The target is the Ner winged helix-turn-helix DNA-binding domain-containing protein from Pseudomonadota.

Target sequence: MTMKQDWHRADIIAAIKKSGSSLAALSRENGLSSSTLANALYRHWPKGEQIIAAKIKTPAKEIWPSRYGE

Starting antibody Fv, heavy and light chains each numbered sequentially: VH: EVQLVQSGAEVKKPGESLKISCKGSGYNFANVFIGWVRQMPGKGLEWMGDIMPADSFITYSEKFKVQVTISADKSISTAYLQWSSLKASDTAMYYCARNSVGPSGFVEWYLEYWGQGTLVTVSS VL: DIVMTQTPLSLSVTPGQPASISCRSSQSLLDKYYPDELHWYLQKPGQSPQLLIYKASNRASGVPDRFSGSGSGTDFTLKISRVEAEDVGVYYCSQTYEIPPTFGQGTKVEIK

Structure prediction before any mutation:
Amino acid sequence: MTMKQDWHRADIIAAIKKSGSSLAALSRENGLSSSTLANALYRHWPKGEQIIAAKIKTPAKEIWPSRYGE
Amino acid sequence: EVQLVQSGAEVKKPGESLKISCKGSGYNFANVFIGWVRQMPGKGLEWMGDIMPADSFITYSEKFKVQVTISADKSISTAYLQWSSLKASDTAMYYCARNSVGPSGFVEWYLEYWGQGTLVTVSS
Amino acid sequence: DIVMTQTPLSLSVTPGQPASISCRSSQSLLDKYYPDELHWYLQKPGQSPQLLIYKASNRASGVPDRFSGSGSGTDFTLKISRVEAEDVGVYYCSQTYEIPPTFGQGTKVEIK
Repeated sequence: MTMKQDWHRADIIAAIKKSGSSLAALSRENGLSSSTLANALYRHWPKGEQIIAAKIKTPAKEIWPSRYGE
Repeated sequence: EVQLVQSGAEVKKPGESLKISCKGSGYNFANVFIGWVRQMPGKGLEWMGDIMPADSFITYSEKFKVQVTISADKSISTAYLQWSSLKASDTAMYYCARNSVGPSGFVEWYLEYWGQGTLVTVSS
Repeated sequence: DIVMTQTPLSLSVTPGQPASISCRSSQSLLDKYYPDELHWYLQKPGQSPQLLIYKASNRASGVPDRFSGSGSGTDFTLKISRVEAEDVGVYYCSQTYEIPPTFGQGTKVEIK
């Protein structure tokens, strides 16, 4: 196996919850509407990806290799 | 080839409802965001919102959130923009547009494919 | 919302001469790990917008190499090295760094 896959969105959501928040709460904590941060799960959005990465203490390129690798 | 074909021009009166459509072909419709951009007469472009049809996940611009409804029917590869009660200020050209998809298959935010536009005229 | 400000709003160019359009964002679009989310569209008279440049400097498929984009952070530029008659229309910059995506007010390019 020579390439890591993107995290499944369920695993991302779980990691956020283990960090003491939720996707909706994290969205609001960053001045966004409750549903806005979920866009990072669907599409490449660097700002949203950095918010999640910082919260779960994992580099965005590790969470979404397909979006940051070639 | 990717194509976005919109429904024809509409002439309406204030208070009437309207649903305009955008049919996508040449790609997997359900798995790519498709959205709507307004252009008022003589004005620039305004992003209204979009939808991921597979999950019916919708993002609205706050300006338009209570004014319109975005929906999709993935069984016929069609997205919709809908008003329950039109106002004269809704007079505009409305474009559907699809996000780009990168080589690795991830969806980008910039709008690579555009429909031909639907002119909506609302007047007494 | 991030406000995108274009200058000039109107530009009249002699055919074959260069043209330059500036786009400034109210907030930095700079991303530590990824190219700036700043894009350029052209709307020719009577047509839908078309993508010209994505992520500041990448030409979209089929766009002639006389079009180039540059800049970062808050200041971006679209250049046309030699304006042709087919280049007339309204040019829009757009950011997708924040939600909602927003557009500049447009720059109308005409041939004089």

All structures and effects on binding are computed predictions, not experimental measurements.

## Round 1: heavy F106Y

The predicted effect of heavy F106Y on binding, judged against the starting design, is an improvement. This CDR-H3 ring lies against target H44, S66 and R67 both before and after. The added hydroxyl may suit such polar surroundings, though no new hydrogen bond appears to account for the gain. The change is carried forward.

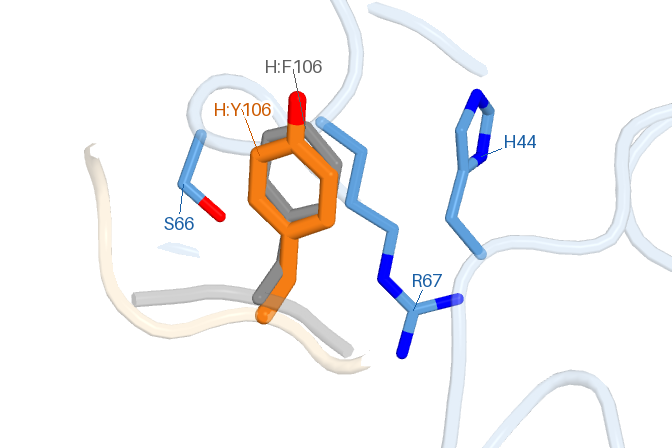
Heavy F106Y, with the old side chain in gray, the new one in orange, and target H44, S66 and R67 in blue. The close-ups each come from a single predicted structure, whose polar contacts are dashed; the text follows the consensus of the predictions, so the two can differ.

## Round 2: heavy F57V

The heavy F57V variant is predicted to reduce binding relative to the best design so far. In CDR-H2, phenylalanine spans target A38, N39 and Y42 along a helix, whereas valine reaches only Y42. The short, branched side chain probably covers too little of the helix face. Heavy F57 stays.

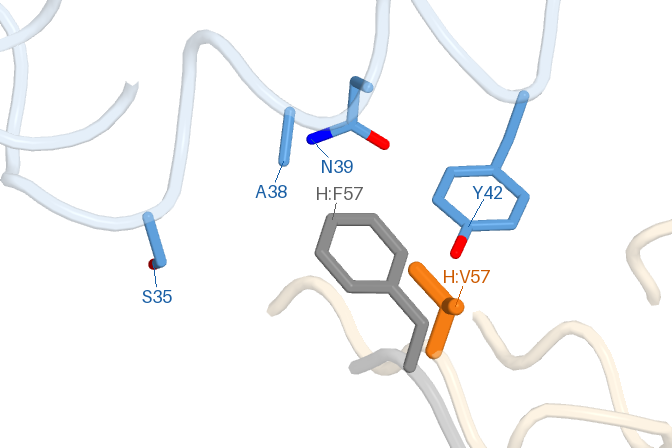
Heavy F57V beside target S35, A38, N39 and Y42.

## Round 3: heavy V107I + light D31L

With heavy V107I + light D31L, the binder is expected to hold the target more firmly. Heavy I107 in CDR-H3 keeps valine's contact with target R43 and its backbone hydrogen bond to target H44. In CDR-L1, light D31 only grazes target P46, while leucine rests against both P46 and K47. Elsewhere, heavy S104 gains a hydrogen bond to the target S66 backbone, and target Y42 loses its packing with heavy M52 and its hydrogen bond with heavy D55.

Leucine plausibly suits the nonpolar proline ring and lysine stem, but this round cannot separate the two changes. Both are carried forward.

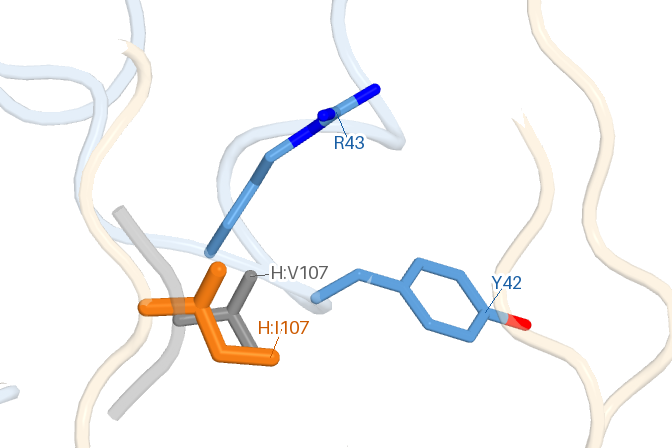
Heavy V107I with target Y42 and R43.

## Round 4: heavy F33W + light I99G

The heavy F33W + light I99G form is modelled to grip the target far less tightly. Tryptophan in CDR-H1 still meets target Y42 and R43 and adds a hydrogen bond to the Y42 backbone. Glycine in CDR-L3 gives up isoleucine's packing against target T36, N39 and W45, leaving only a faint touch on W45. Heavy F57 also loses target A38, and heavy I107 loses target R43.

A gap at light 99, crowding by the larger ring at heavy 33, or both could be responsible. Neither change is kept.

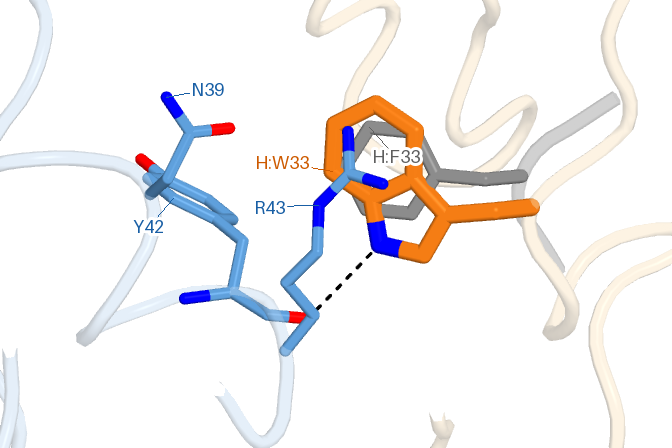
Heavy F33W near target N39, Y42 and R43.

## Round 5: heavy S104R

The prediction for heavy S104R places it about level with the best design so far. Arginine preserves this CDR-H3 position's hydrogen bond to the target S66 backbone and adds packing against S66 and G69. Heavy M52 and D55 also recover their earlier interactions with target Y42. The added contacts bring no clear benefit, perhaps because ordering a long, flexible side chain has a cost. Serine stays.

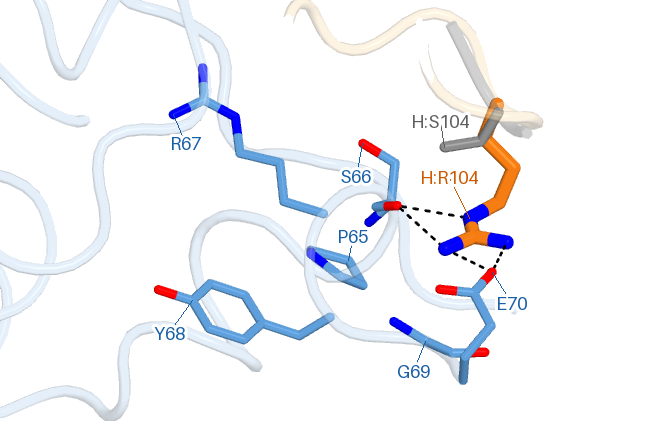
Heavy S104R alongside target P65 through E70.

## Round 6: heavy D55Q

The computed effect of heavy D55Q on binding is essentially neutral. Aspartate and glutamine both lean on target Y42 from CDR-H2, which suggests that this contact does not need a negative charge. The change is not adopted.

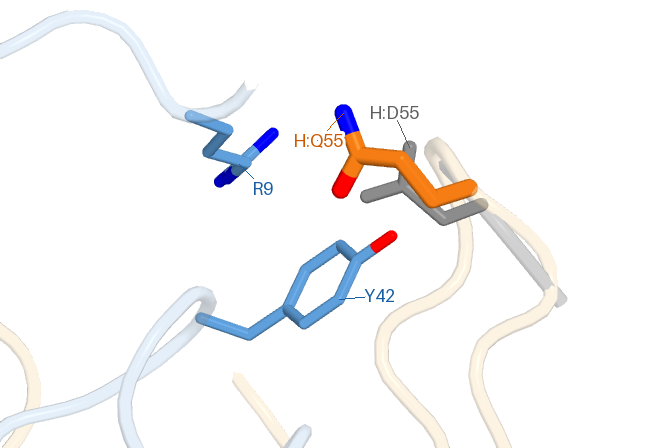
Heavy D55Q with target R9 and Y42.

## Round 7: heavy I107S + light Y97E

The heavy I107S + light Y97E variant lowers predicted binding. Serine retains the contact with target R43 and the backbone bond to target H44. In CDR-L3, glutamate keeps the backbone hydrogen bond to target W45 but loses tyrosine's packing against target K47, and forms no salt bridge in return. The bond from heavy S104 to target S66 also disappears.

Taking the ring off the lysine is a plausible cause, though neither change is tested alone. Both are dropped.

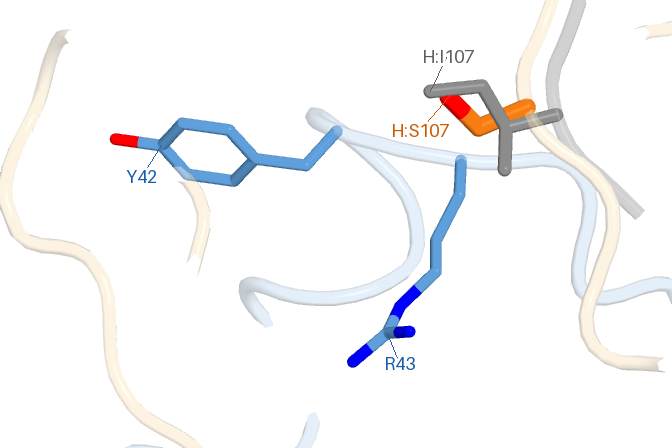
Heavy I107S next to target Y42 and R43.

## Round 8: heavy M52F

With heavy M52F, the binder is predicted to hold the target about as firmly as before. Methionine in CDR-H2 only brushes target Y42, whereas phenylalanine settles against it, and heavy D55 regains its hydrogen bond to that tyrosine. Meanwhile, heavy S104 trades its hydrogen bond to target S66 for simple packing. These shifts may cancel out, or may each matter little. Methionine stays.

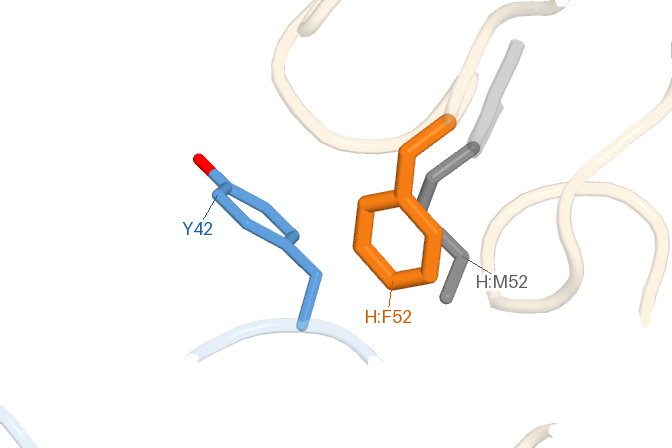
Heavy M52F beside target Y42.

## Round 9: heavy F57L

The heavy F57L form is expected to grip the target less tightly. Like valine, leucine keeps target Y42 but loses A38 and N39. A longer aliphatic side chain does not restore the coverage, so the broad, flat ring seems to matter beyond hydrophobicity alone. Phenylalanine is retained.

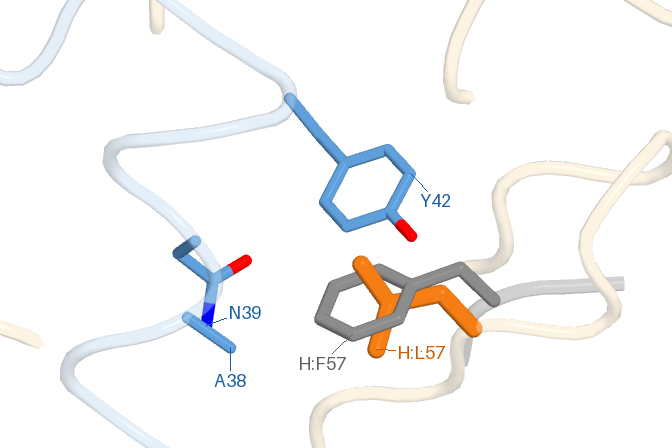
Heavy F57L with target A38, N39 and Y42.

## Round 10: heavy F33H + heavy D55T

Computation places heavy F33H + heavy D55T far below the best design so far. Histidine still sits against target Y42 and R43, but threonine all but loses aspartate's contact with Y42. Heavy F57 comes away from target N39, and heavy S104 loses its bond to target S66.

A smaller, more polar ring and a branched side chain at heavy 55 may loosen the fit around target Y42, but their separate shares are unknown. Neither change is kept.

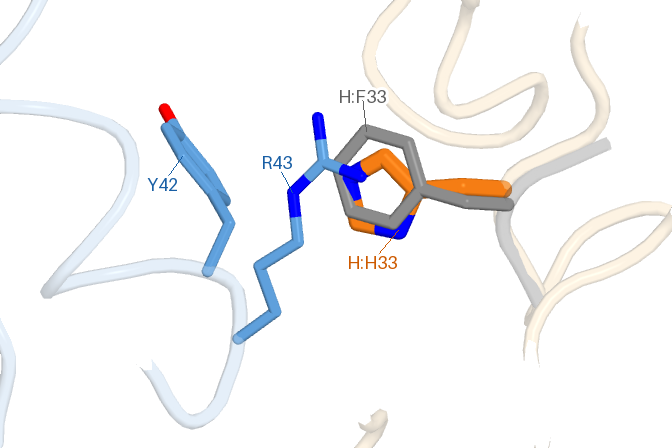
Heavy F33H near target Y42 and R43.

## Round 11: heavy D50G

The predicted effect of heavy D50G on binding is a large reduction. Aspartate in CDR-H2 forms a salt bridge with target R43, while glycine makes no stable contact. Light L31 also loses target K47, and light E37 loses target P46. The arginine is flanked by the largely nonpolar heavy F33, I107 and W109, so leaving its charge without a partner is probably costly. Aspartate stays.

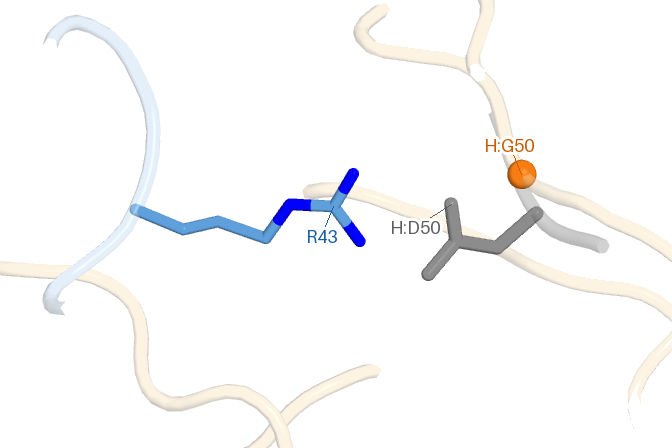
Heavy D50G with target R43.

## Round 12: heavy I107Q + light L31H

The heavy I107Q + light L31H variant sharply reduces modelled binding. Glutamine maintains isoleucine's contacts with target R43 and H44, while histidine keeps target P46 but loses K47. Heavy S104 loses its bond to target S66, although heavy M52 and D55 regain interactions with target Y42.

Both changes put polar groups where nonpolar ones sit, which may be unfavorable, but the contacts do not explain so large a drop. Both are set aside.

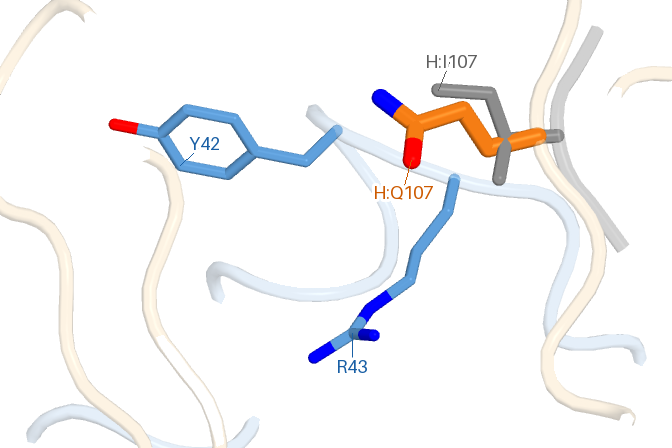
Heavy I107Q beside target Y42 and R43.

## Round 13: heavy I107W

With heavy I107W, the binder is computed to hold the target far less firmly. The backbone bond to target H44 survives, but the side chain now lies against target Y42 instead of R43, and light L31 loses target K47. The indole is probably too bulky for the space isoleucine fills and disturbs the surrounding fit. Isoleucine stays.

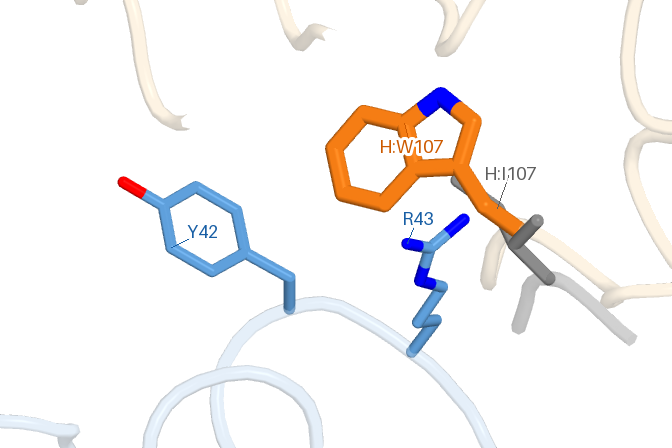
Heavy I107W with target Y42 and R43.

## Round 14: heavy F57S

The heavy F57S form is predicted to grip the target much less tightly. Serine keeps none of the ring's contacts with target A38, N39 and Y42, and heavy D55 also slips off Y42. A new hydrogen bond from heavy T59 to target R43 does not make up the loss. Valine and leucine at least reach target Y42, which may be why they cost less. The change is dropped.

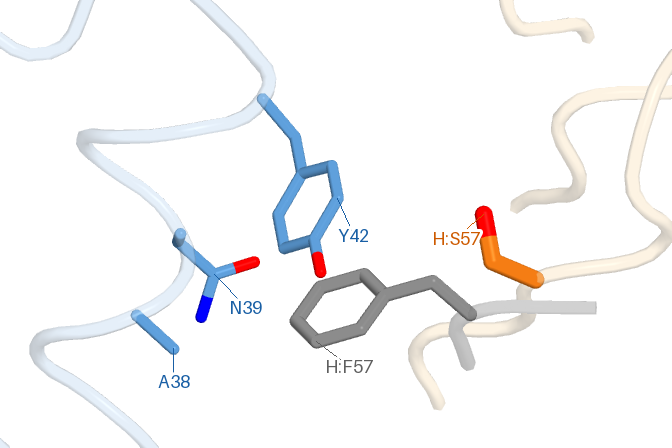
Heavy F57S near target A38, N39 and Y42.

## Round 15: heavy W109L

The prediction for heavy W109L places it above the best design so far. Tryptophan in CDR-H3 touches target N39, R43 and W45. Leucine keeps R43 and W45, and light E98 gains packing against target K47. The smaller hydrophobic side chain may let the surfaces settle together more easily, though the contacts alone do not establish this. The change is carried forward.

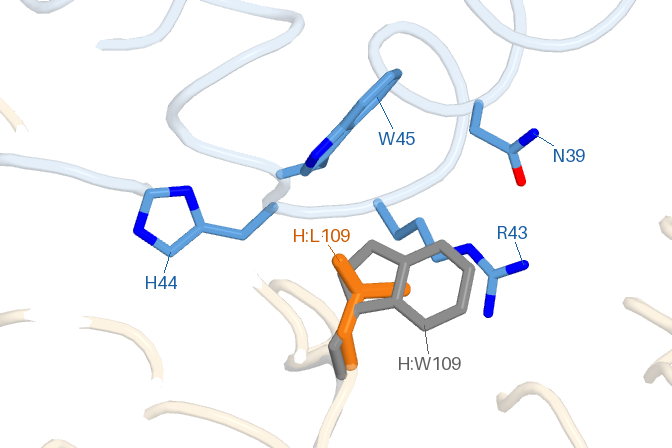
Heavy W109L with target N39, R43, H44 and W45.

## Round 16: heavy P103Y

The modelled effect of heavy P103Y on binding is about neutral. Proline in CDR-H3 rests against target E70, whereas tyrosine lies against target G69 and hydrogen bonds to its backbone. This looks like an even exchange at the end of the target chain. Proline stays.

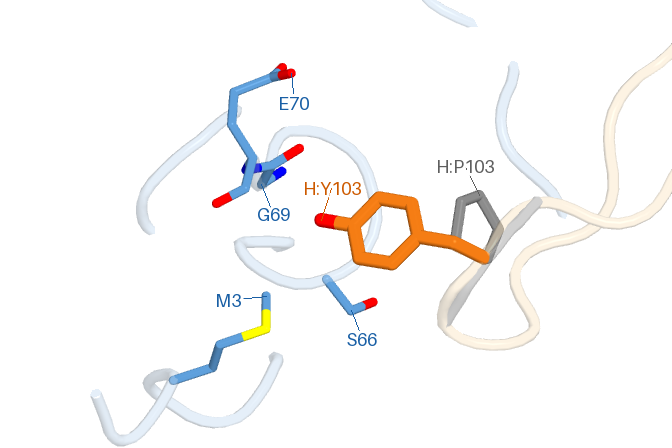
Heavy P103Y among target M3, S66, G69 and E70.

## Round 17: heavy F57Y

The heavy F57Y variant does essentially nothing to predicted binding. Tyrosine still covers target N39 and Y42, loses A38, and hydrogen bonds to the side chain and backbone of N39. Target R43 gains a hydrogen bond with heavy T59 and loses contact with heavy I107. Set beside valine, leucine and serine, this suggests that the aromatic ring is the important feature. Phenylalanine stays.

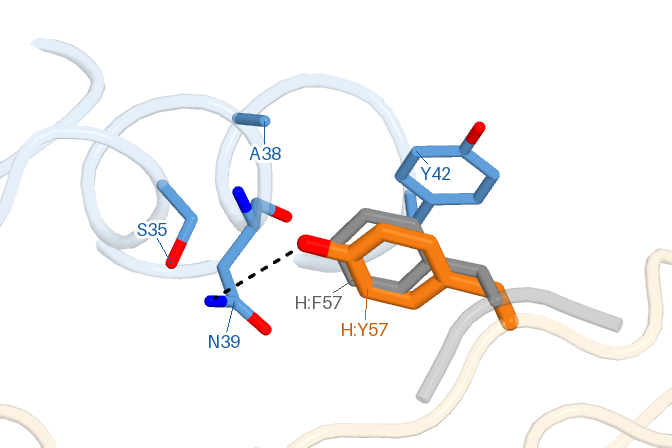
Heavy F57Y alongside target S35, A38, N39 and Y42.

## Round 18: heavy I107A

With heavy I107A, the binder is expected to hold the target about as firmly as the best design so far. Alanine loses the packing against target R43 but keeps the backbone bond to target H44. That packing therefore seems dispensable, at least with heavy L109 present. This hints that the light-chain changes matter in rounds 3, 7 and 12, without proving it. Isoleucine is retained.

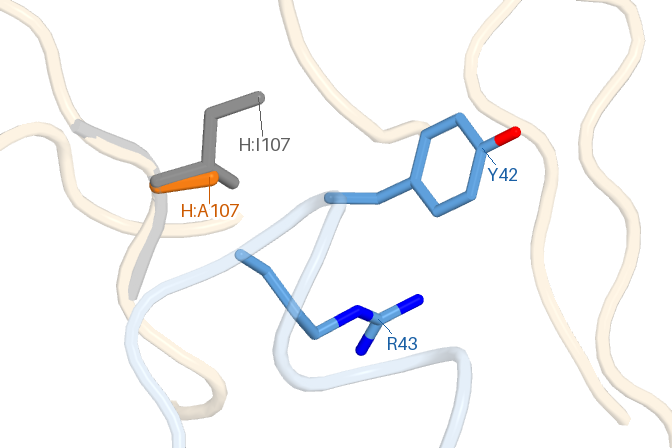
Heavy I107A next to target Y42 and R43.

## The final design

The best design overall combines heavy F106Y + heavy V107I + heavy W109L + light D31L. It is predicted to bind far better than the starting design, and its interface is modelled with confidence.

Final sequence: VH: EVQLVQSGAEVKKPGESLKISCKGSGYNFANVFIGWVRQMPGKGLEWMGDIMPADSFITYSEKFKVQVTISADKSISTAYLQWSSLKASDTAMYYCARNSVGPSGYIELYLEYWGQGTLVTVSS VL: DIVMTQTPLSLSVTPGQPASISCRSSQSLLLKYYPDELHWYLQKPGQSPQLLIYKASNRASGVPDRFSGSGSGTDFTLKISRVEAEDVGVYYCSQTYEIPPTFGQGTKVEIK

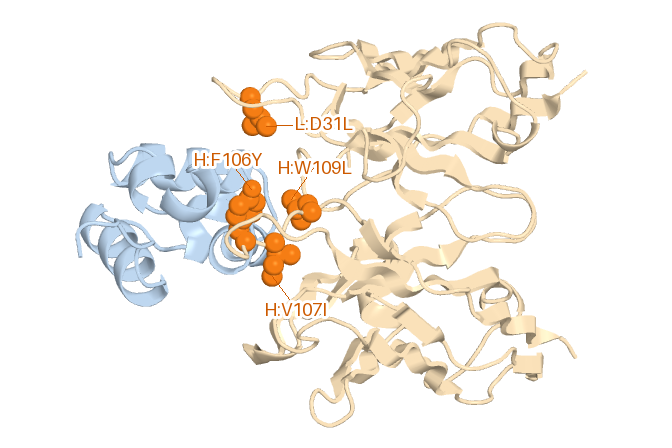
The whole final complex, with the target in pale blue, the binder in pale orange, and side chains that differ from the start as orange spheres.

## What the target wants from a binder

The predictions favor a binder that covers the target from A38 to K47 with aromatic and aliphatic side chains while pairing the charge of R43. The clearest preferences are aspartate at heavy 50 for that salt bridge, and phenylalanine or tyrosine at heavy 57 across target N39 and Y42. In CDR-H3, they favor tyrosine over phenylalanine at heavy 106, against target H44, S66 and R67, and leucine over tryptophan at heavy 109, against target R43 and W45. Heavy 107 bonds to target H44 through its backbone and accepts a modest nonpolar side chain such as isoleucine or alanine.

Paired changes give less certain support to phenylalanine at heavy 33 against target Y42 and R43, leucine at light 31 against target P46 and K47, tyrosine at light 97 against target K47, and isoleucine at light 99 against target T36, N39 and W45.

The predictions argue against removing the acid at heavy 50, losing the ring at heavy 57, or placing tryptophan at heavy 107. The single changes tried at heavy 52, 55, 103 and 104 leave predicted binding about the same, even where they add contacts.